Interviewer: The starting design is this nanobody: QVQLQESGGGLVMTGGSLRLSCAVSGRTLLIFRMAWFRQAPGKEREFVSGMRVPSGRTYSADSVKDRFTISRDKTKNTVYLQMNSLKPEDTAVYYCAADFGFPTLDQSVEGEYDYWGQGTQVTVSS

Its target is an Immunity protein 30 domain-containing protein from Blastopirellula: MNSKPIIAALTESLADDDRDKANELISELYSATLSEDELSELFLLLDDSSDDIGNMYGIIHVSERVVPENLYRAFAKIFPQLALKSPNWASLLVARHLAASSNNKSGFDASLFLESMRQLLDQDSRSHFHHLCTELKIAGKIAPDMEHDLLG

Here is the predicted structure of the unmutated complex.
Amino acid sequence: MNSKPIIAALTESLADDDRDKANELISELYSATLSEDELSELFLLLDDSSDDIGNMYGIIHVSERVVPENLYRAFAKIFPQLALKSPNWASLLVARHLAASSNNKSGFDASLFLESMRQLLDQDSRSHFHHLCTELKIAGKIAPDMEHDLLG
Amino acid sequence: QVQLQESGGGLVMTGGSLRLSCAVSGRTLLIFRMAWFRQAPGKEREFVSGMRVPSGRTYSADSVKDRFTISRDKTKNTVYLQMNSLKPEDTAVYYCAADFGFPTLDQSVEGEYDYWGQGTQVTVSS
Repeated sequence: MNSKPIIAALTESLADDDRDKANELISELYSATLSEDELSELFLLLDDSSDDIGNMYGIIHVSERVVPENLYRAFAKIFPQLALKSPNWASLLVARHLAASSNNKSGFDASLFLESMRQLLDQDSRSHFHHLCTELKIAGKIAPDMEHDLLG
Repeated sequence: QVQLQESGGGLVMTGGSLRLSCAVSGRTLLIFRMAWFRQAPGKEREFVSGMRVPSGRTYSADSVKDRFTISRDKTKNTVYLQMNSLKPEDTAVYYCAADFGFPTLDQSVEGEYDYWGQGTQVTVSS
């Protein structure tokens, strides 16, 4: 199944605030195979100014069907852009991935996420990521020792 | 660190108006929601009015939605509660609250707000 036309239609539906259509398109993506580039495009649809919170979470849930290593690469690629454009959604995704347990059956793992961000972000973007993790820690949204691997 | 300081409380007659202010200082990048709560003597703290900061969309409890308006001045980093047609049952300590960054649909849940001001007393006399 080709996901590019579906993502293009979703982009238009979100811009038009057509929530029923956006929900239908997100449901179609559940059965689609997503490339890392397509997943990065989906992450960039997250918009702090949108009140369509349900469909924003729908995008996140679609992304979580992807193999964790591919998801983390796709996220790292667009993290600098997403954190600038939609820092609230970026912070939620960071906290969500840091909350992952190494023992869960999905394969999502906070240590793998941190290693991916450390390896894939340039120095300025790693500093921004660290800053965001510090804000999360101060607010009690992540454990106090999560950022050590990023800085090390 | 986000710090919140309320002002503008006081004594007002039934039917009068009052505007509360909440000065916001510190790191504000990730604040998603701001709200006013109130607590009358012997009662639980209750939601009054709130705002999703990035969109500017506002929500108010049914008991005040026609009388109270929340607004924000980005240039002064200040949130306001305009209270009109005040009644004795509006007498309470009013608290400003701010929530760390996670988008959510529920504006009224007290336990989801990370930062709180010290409160300002509003007293409505008959």

How does the nanobody sit?

Designer: The structures and binding effects here are a prediction model's plausible guesses, not measurements. Numbering is sequential along each chain, with no antibody scheme.

In the binder's CDR3 loop, Phe102 lies against target Ser91, Leu92, Ala95, Leu136 and Lys141, while Pro103 meets target Asn88, Trp89 and Leu92. CDR1 adds Leu30 and Phe32 around target Asn88. Salt bridges join binder Arg52 and Arg57 to target Asp51, binder Arg27 to target Glu135, and binder Asp114 to target Lys141.

Interviewer: What happens if the binder changes leucine 30 to serine, arginine 57 to isoleucine and proline 103 to glycine?

Designer: It ranks worse, with no reliable pose. The mutations shrink a side chain covering target Pro87 and Ser91, remove a charge facing Asp51 and probably loosen CDR3. Any could be responsible.

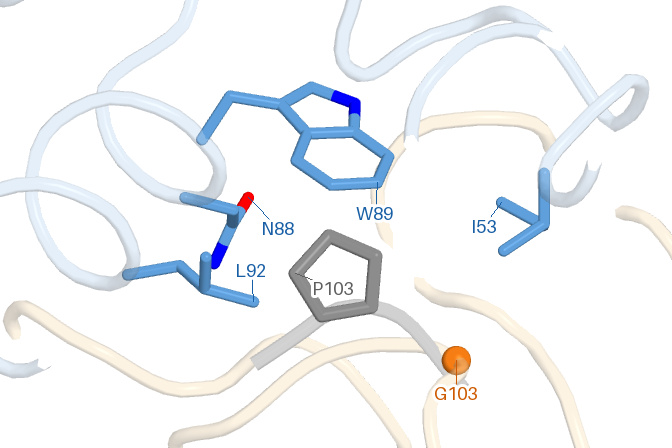
Proline 103 to glycine, overlaid on the earlier pose, with the old side chain gray, the new orange, and target Asn88, Trp89 and Leu92 blue. In every panel, a dashed line is a polar contact in that particular model; the text goes by what most predictions agree on, which may be fewer bonds.

Interviewer: And glycine 101 to tyrosine, phenylalanine 102 to tyrosine and proline 103 to asparagine?

Designer: Predicted binding is weaker, and the placement is uncertain. The backbones of binder Gly101 and Pro103 originally hydrogen-bond to target Asn88 and Tyr57, respectively, so reshaping this stretch may misalign both.

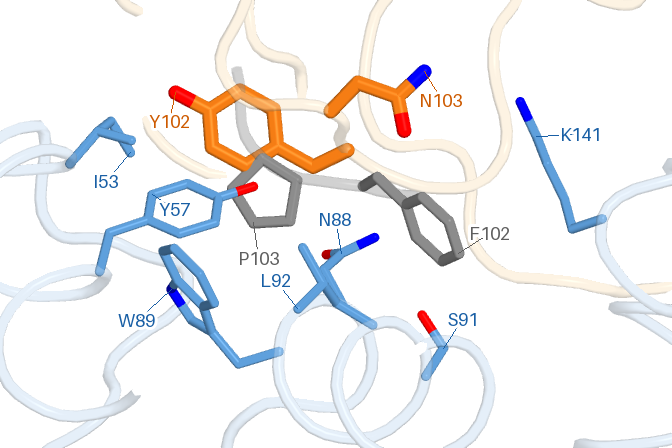
Phenylalanine 102 to tyrosine and proline 103 to asparagine, overlaid on the earlier pose near target Tyr57, Asn88 and Leu92.

Interviewer: What about leucine 30 to tryptophan, serine 55 to tyrosine and phenylalanine 102 to tryptophan?

Designer: That underperforms in silico. No dependable pose emerges, but bigger rings could crowd surfaces already in contact, and binder Ser55 gives up the small side chain suited to hydrogen-bonding target Asp51.

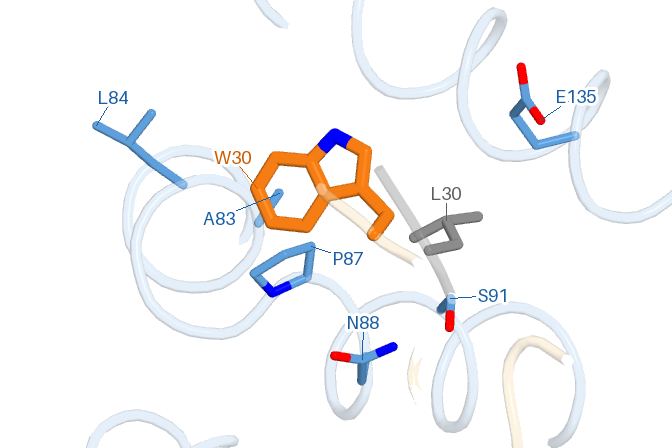
Leucine 30 to tryptophan, overlaid on the earlier pose near target Pro87, Asn88 and Ser91.

Interviewer: Arginine 27 to methionine, glycine 101 to lysine and proline 103 to alanine?

Designer: The variant is inferior by the score and cannot be placed confidently. Methionine cannot keep the salt bridge to target Glu135, and the CDR3 mutations may disturb the fit around target Asn88.

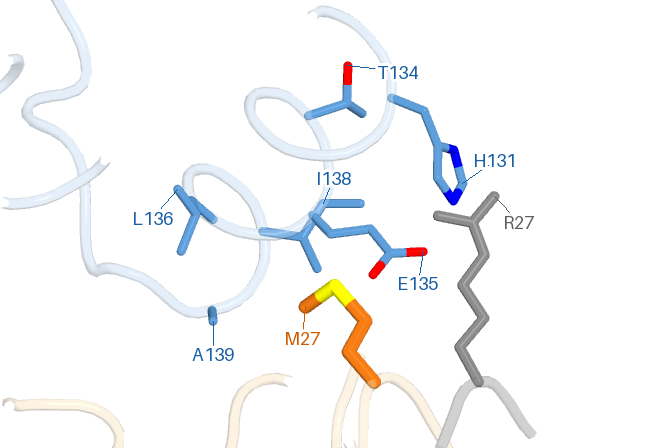
Arginine 27 to methionine, near target Glu135 and Ile138.

Interviewer: How about phenylalanine 100 to tyrosine with leucine 105 to alanine?

Designer: It ranks worse, so the starting design remains the parent sequence. There, binder Phe100 rests on target Glu135, Leu136, Ala139 and Lys141, and binder Leu105 on target Ile53. Either patch might suffer, but the new pose is too uncertain to tell.

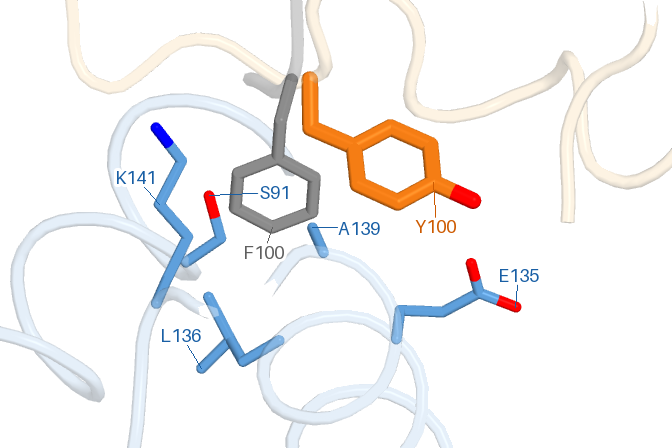
Phenylalanine 100 to tyrosine, overlaid on the earlier pose near target Glu135, Ala139 and Lys141.

Interviewer: And aspartate 99 to asparagine with leucine 105 to alanine?

Designer: This ranks far better and becomes the parent sequence. The contacts don't explain why: binder Asp99 only grazes target Lys141, Leu105 leans on target Ile53, and neither replacement keeps a steady contact. Removing a charge or some bulk may change the loop's shape. In this design, binder Phe100 just brushes target Lys141, and binder Arg27 rests on target Ile138.

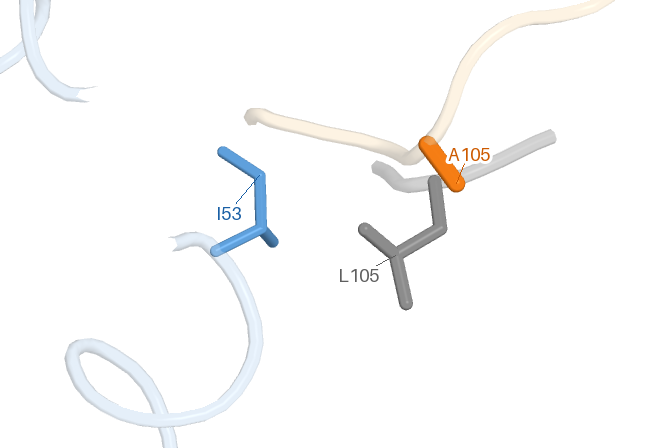
Leucine 105 to alanine, beside target Ile53.

Interviewer: From there, phenylalanine 100 to tyrosine and serine 108 to proline?

Designer: Predicted binding is weaker. Yet binder Tyr100 hydrogen-bonds to target Glu135 and touches Ala139, while binder Leu29 gains contact with target Pro87. Binder position 108 has no lasting contact before or after, so proline might instead strain the loop.

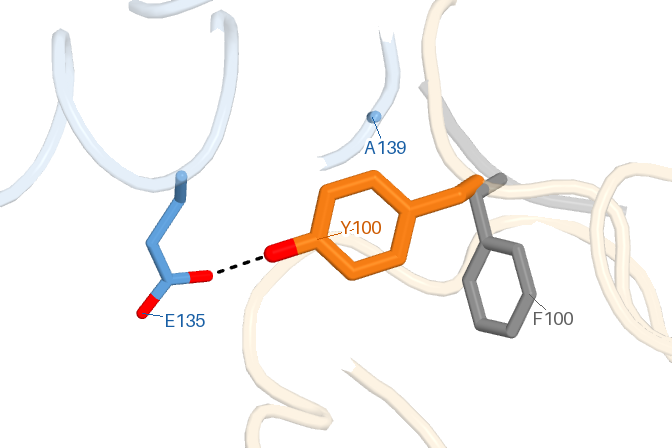
Phenylalanine 100 to tyrosine, with target Glu135 and Ala139.

Interviewer: What of leucine 29 to lysine and phenylalanine 100 to methionine?

Designer: The pair ranks far worse. Binder Met100 lies against target Glu135, and binder position 29 trades a glancing contact with target His131 for one with Pro87. These modest shifts leave the drop unexplained.

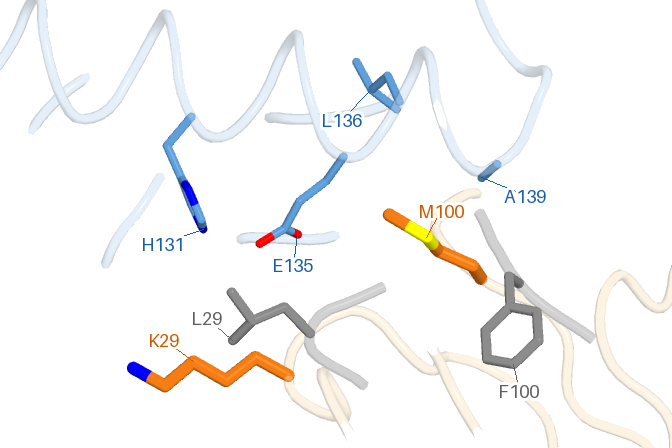
Phenylalanine 100 to methionine and leucine 29 to lysine, near target His131 and Glu135.

Interviewer: Phenylalanine 32 to tryptophan and phenylalanine 102 to asparagine?

Designer: They underperform badly in silico, without a trustworthy pose. Small, polar asparagine probably covers target Leu92, Ala95 and Leu136 poorly, and tryptophan may be too large where binder Phe32 meets target Asn88.

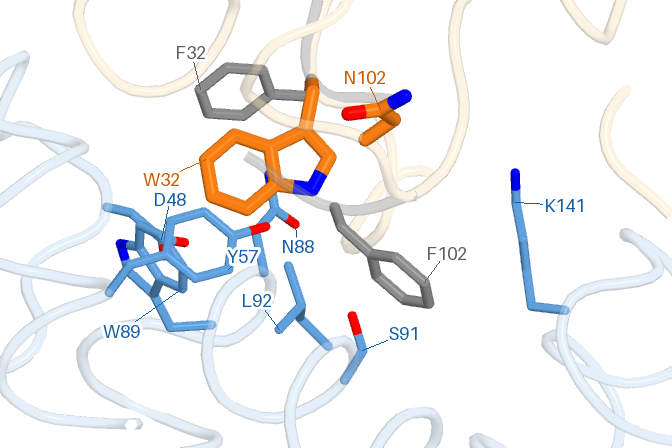
Phenylalanine 102 to asparagine and phenylalanine 32 to tryptophan, near target Asn88 and Leu92.

Interviewer: Suppose a round combines leucine 29 to phenylalanine, phenylalanine 100 to tyrosine and serine 108 to proline.

Designer: By the score it is far inferior, and its placement is unclear. It adds only Phe29 to the earlier tyrosine and proline pair, suggesting that, in this combination, a ring fits poorly where binder Leu29 skims target His131.

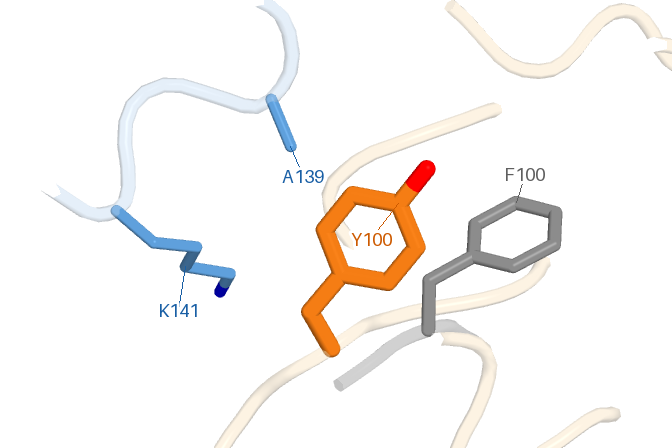
Phenylalanine 100 to tyrosine, beside target Ala139 and Lys141.

Interviewer: Arginine 27 to tyrosine, leucine 29 to alanine and phenylalanine 102 to aspartate?

Designer: Predicted binding is much weaker, with no settled pose. Burying aspartate against the target's leucines would be costly, although altering the CDR1 contacts with target Ile138 and His131 may also matter.

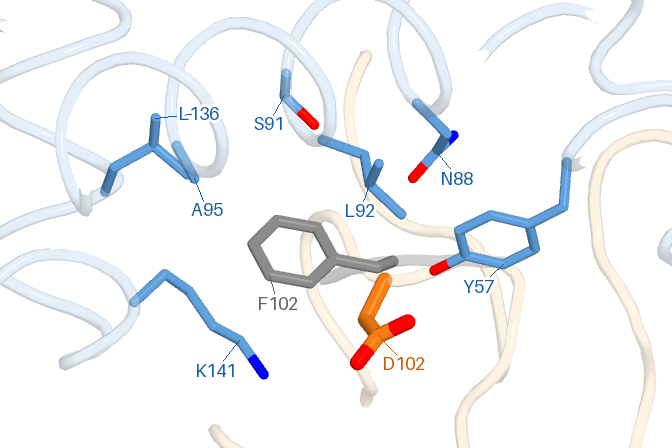
Phenylalanine 102 to aspartate, among target Leu92, Ala95 and Leu136.

Interviewer: And leucine 29 to asparagine, arginine 52 to histidine and arginine 57 to asparagine?

Designer: That ranks far worse. In the parent sequence both arginines touch target Asp51, and binder Arg52 adds a salt bridge and a hydrogen bond to its backbone. The new pose is unreliable, but shorter, largely neutral side chains would probably lose that grip.

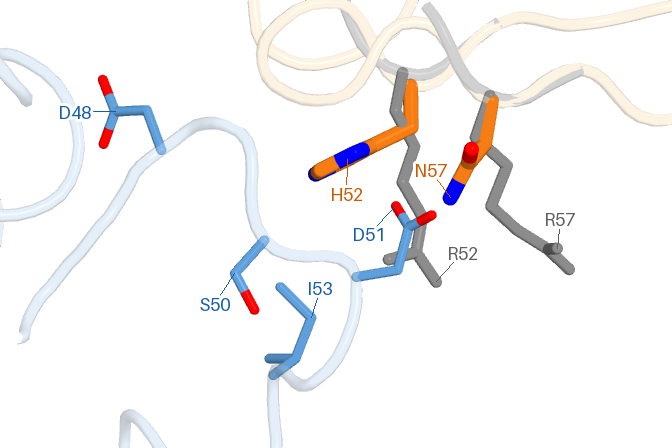
Arginine 52 to histidine and arginine 57 to asparagine, overlaid on the earlier pose near target Asp48 and Asp51.

Interviewer: How do arginine 27 to aspartate, phenylalanine 32 to tryptophan and proline 103 to glycine fare?

Designer: They are far inferior by the score, leaving the pose unresolved. Aspartate may repel target Glu135, while the other mutations replace both rings that rest on target Asn88.

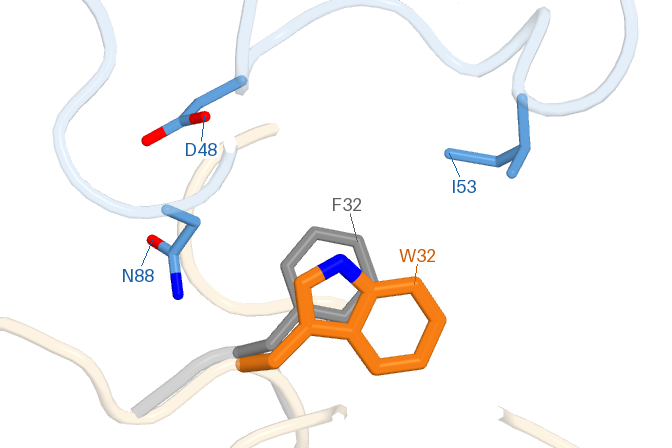
Phenylalanine 32 to tryptophan, overlaid on the earlier pose near target Asp48, Ile53 and Asn88.

Interviewer: Arginine 27 to methionine with leucine 29 to lysine?

Designer: Modelled binding is far weaker, with no clear placement. The original residues touch target Ile138 and, faintly, His131. Moving the positive charge along CDR1 apparently fails to substitute for that arrangement.

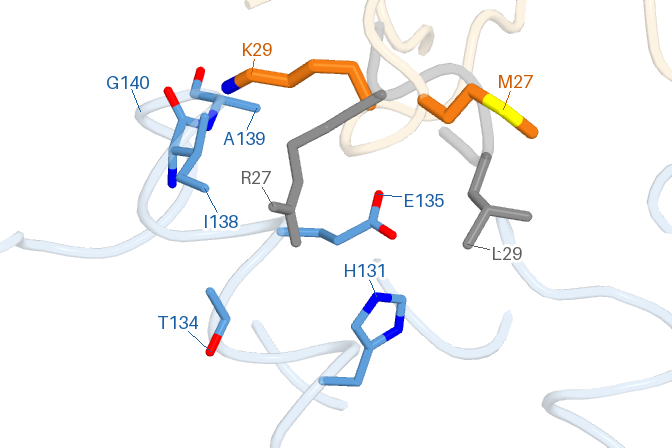
Arginine 27 to methionine and leucine 29 to lysine, overlaid on the earlier pose near target His131, Glu135 and Ile138.

Interviewer: What about isoleucine 31 to leucine, arginine 57 to threonine and phenylalanine 102 to tyrosine?

Designer: This ranks worse. Binder position 31 still grazes target Asn88, Thr57 hydrogen-bonds to target Asp51, and Leu29 gains target Pro87. However, binder Tyr102 keeps target Leu92 and Lys141 while losing Ser91, Ala95 and Leu136. Its hydroxyl may suit that mostly nonpolar patch poorly.

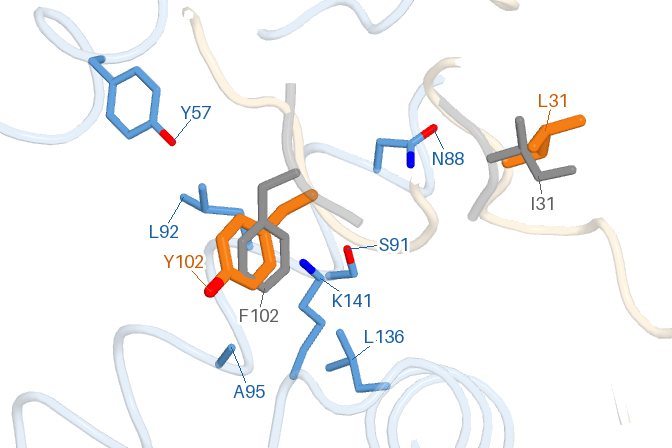
Phenylalanine 102 to tyrosine and isoleucine 31 to leucine, near target Asn88, Leu92 and Lys141.

Interviewer: And phenylalanine 32 to isoleucine with phenylalanine 102 to tyrosine?

Designer: In silico it underperforms heavily, and no convincing pose appears. The hydroxyl may again interfere, while branched isoleucine may not reproduce a flat ring's contact with target Asn88.

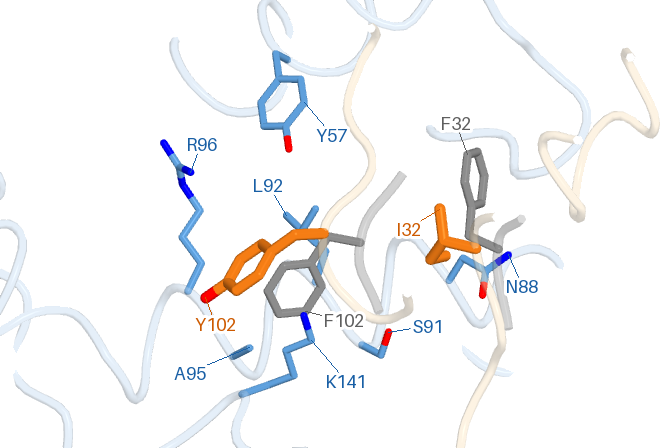
Phenylalanine 102 to tyrosine and phenylalanine 32 to isoleucine, near target Asn88, Leu92 and Ala95.

Interviewer: Phenylalanine 32 to tryptophan, serine 55 to arginine and phenylalanine 100 to tyrosine?

Designer: Predicted binding is much weaker, so the parent sequence stays. The pose is doubtful, but extra bulk could crowd target Asn88, or target Ser49 and Asp51 where binder Ser55 sits.

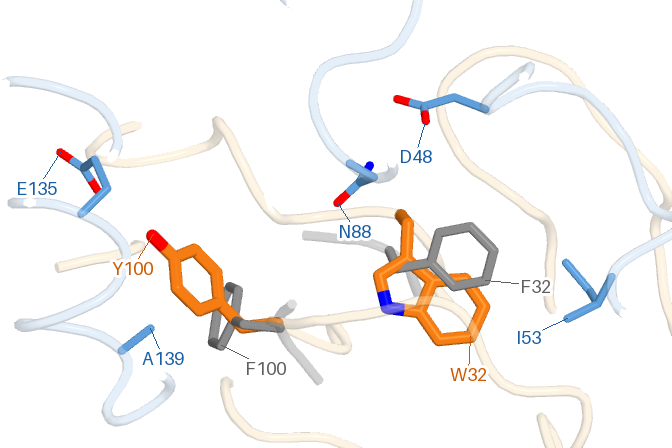
Phenylalanine 100 to tyrosine and phenylalanine 32 to tryptophan, near target Asn88, Glu135 and Ala139.

Interviewer: Arginine 33 to leucine, phenylalanine 100 to tyrosine and glycine 111 to alanine?

Designer: That outperforms the parent sequence by a wide margin in silico, and all three carry forward. Where binder Phe100 merely brushes target Lys141, Tyr100 hydrogen-bonds to target Glu135 and rests on Ala139. Binder Ser55 loses its hydrogen bond to target Asp51.

Tyrosine makes those same contacts in a round that ranks worse, so it cannot take sole credit. Binder positions 33 and 111 have no steady target contact before or after, and may act through loop shape.

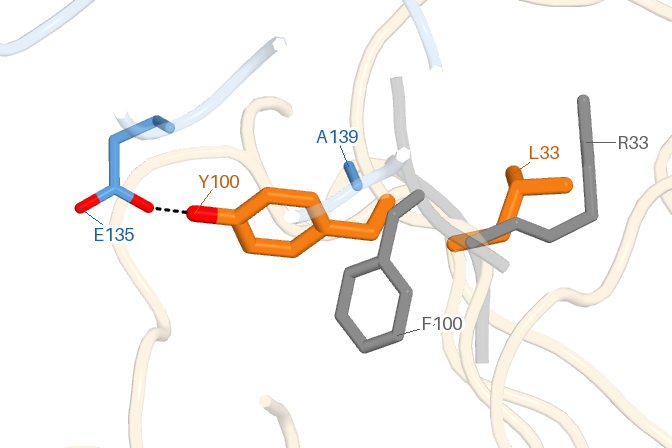
Phenylalanine 100 to tyrosine and arginine 33 to leucine, with target Glu135 and Ala139.

Interviewer: Which design is best overall?

Designer: That one, carrying Leu33, Asn99, Tyr100, Ala105 and Ala111. It ranks far better than the start and has a confidently predicted interface: QVQLQESGGGLVMTGGSLRLSCAVSGRTLLIFLMAWFRQAPGKEREFVSGMRVPSGRTYSADSVKDRFTISRDKTKNTVYLQMNSLKPEDTAVYYCAANYGFPTADQSVEAEYDYWGQGTQVTVSS

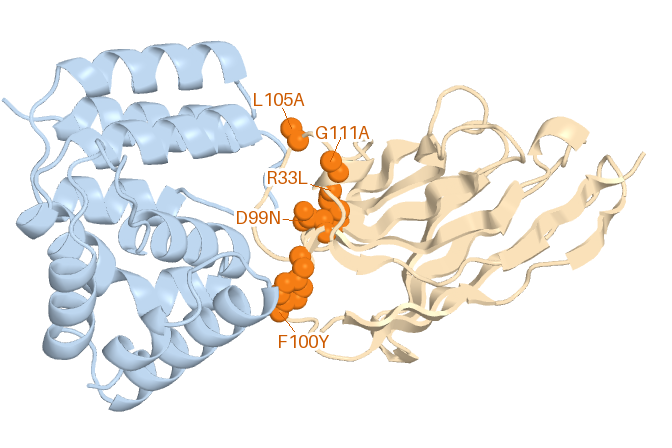
The final complex, with the target pale blue, the binder pale orange and side chains differing from the start as orange spheres.

Interviewer: So what does this target want from a binder?

Designer: The predictions favor phenylalanine at binder position 102 against target Leu92, Ala95 and Leu136, flanked by binder Gly101 and Pro103 for backbone hydrogen bonds. They favor keeping the binder's nonpolar Leu30 and Phe32 around target Asn88, and its arginines facing acids: Arg52 and Arg57 at target Asp51, Arg27 at target Glu135. Binder Tyr100 also reaches that glutamate, and alanine at binder position 105 suffices to touch target Ile53, though both are favored only in certain combinations.

They disfavor combinations with polar or larger residues at binder position 102, replacements for Phe32 or Pro103, or proline at 108. Because the mutations come in groups, these preferences are inferences. Both large predicted gains include residues without steady target contact, so the positions supporting the loops deserve attention too.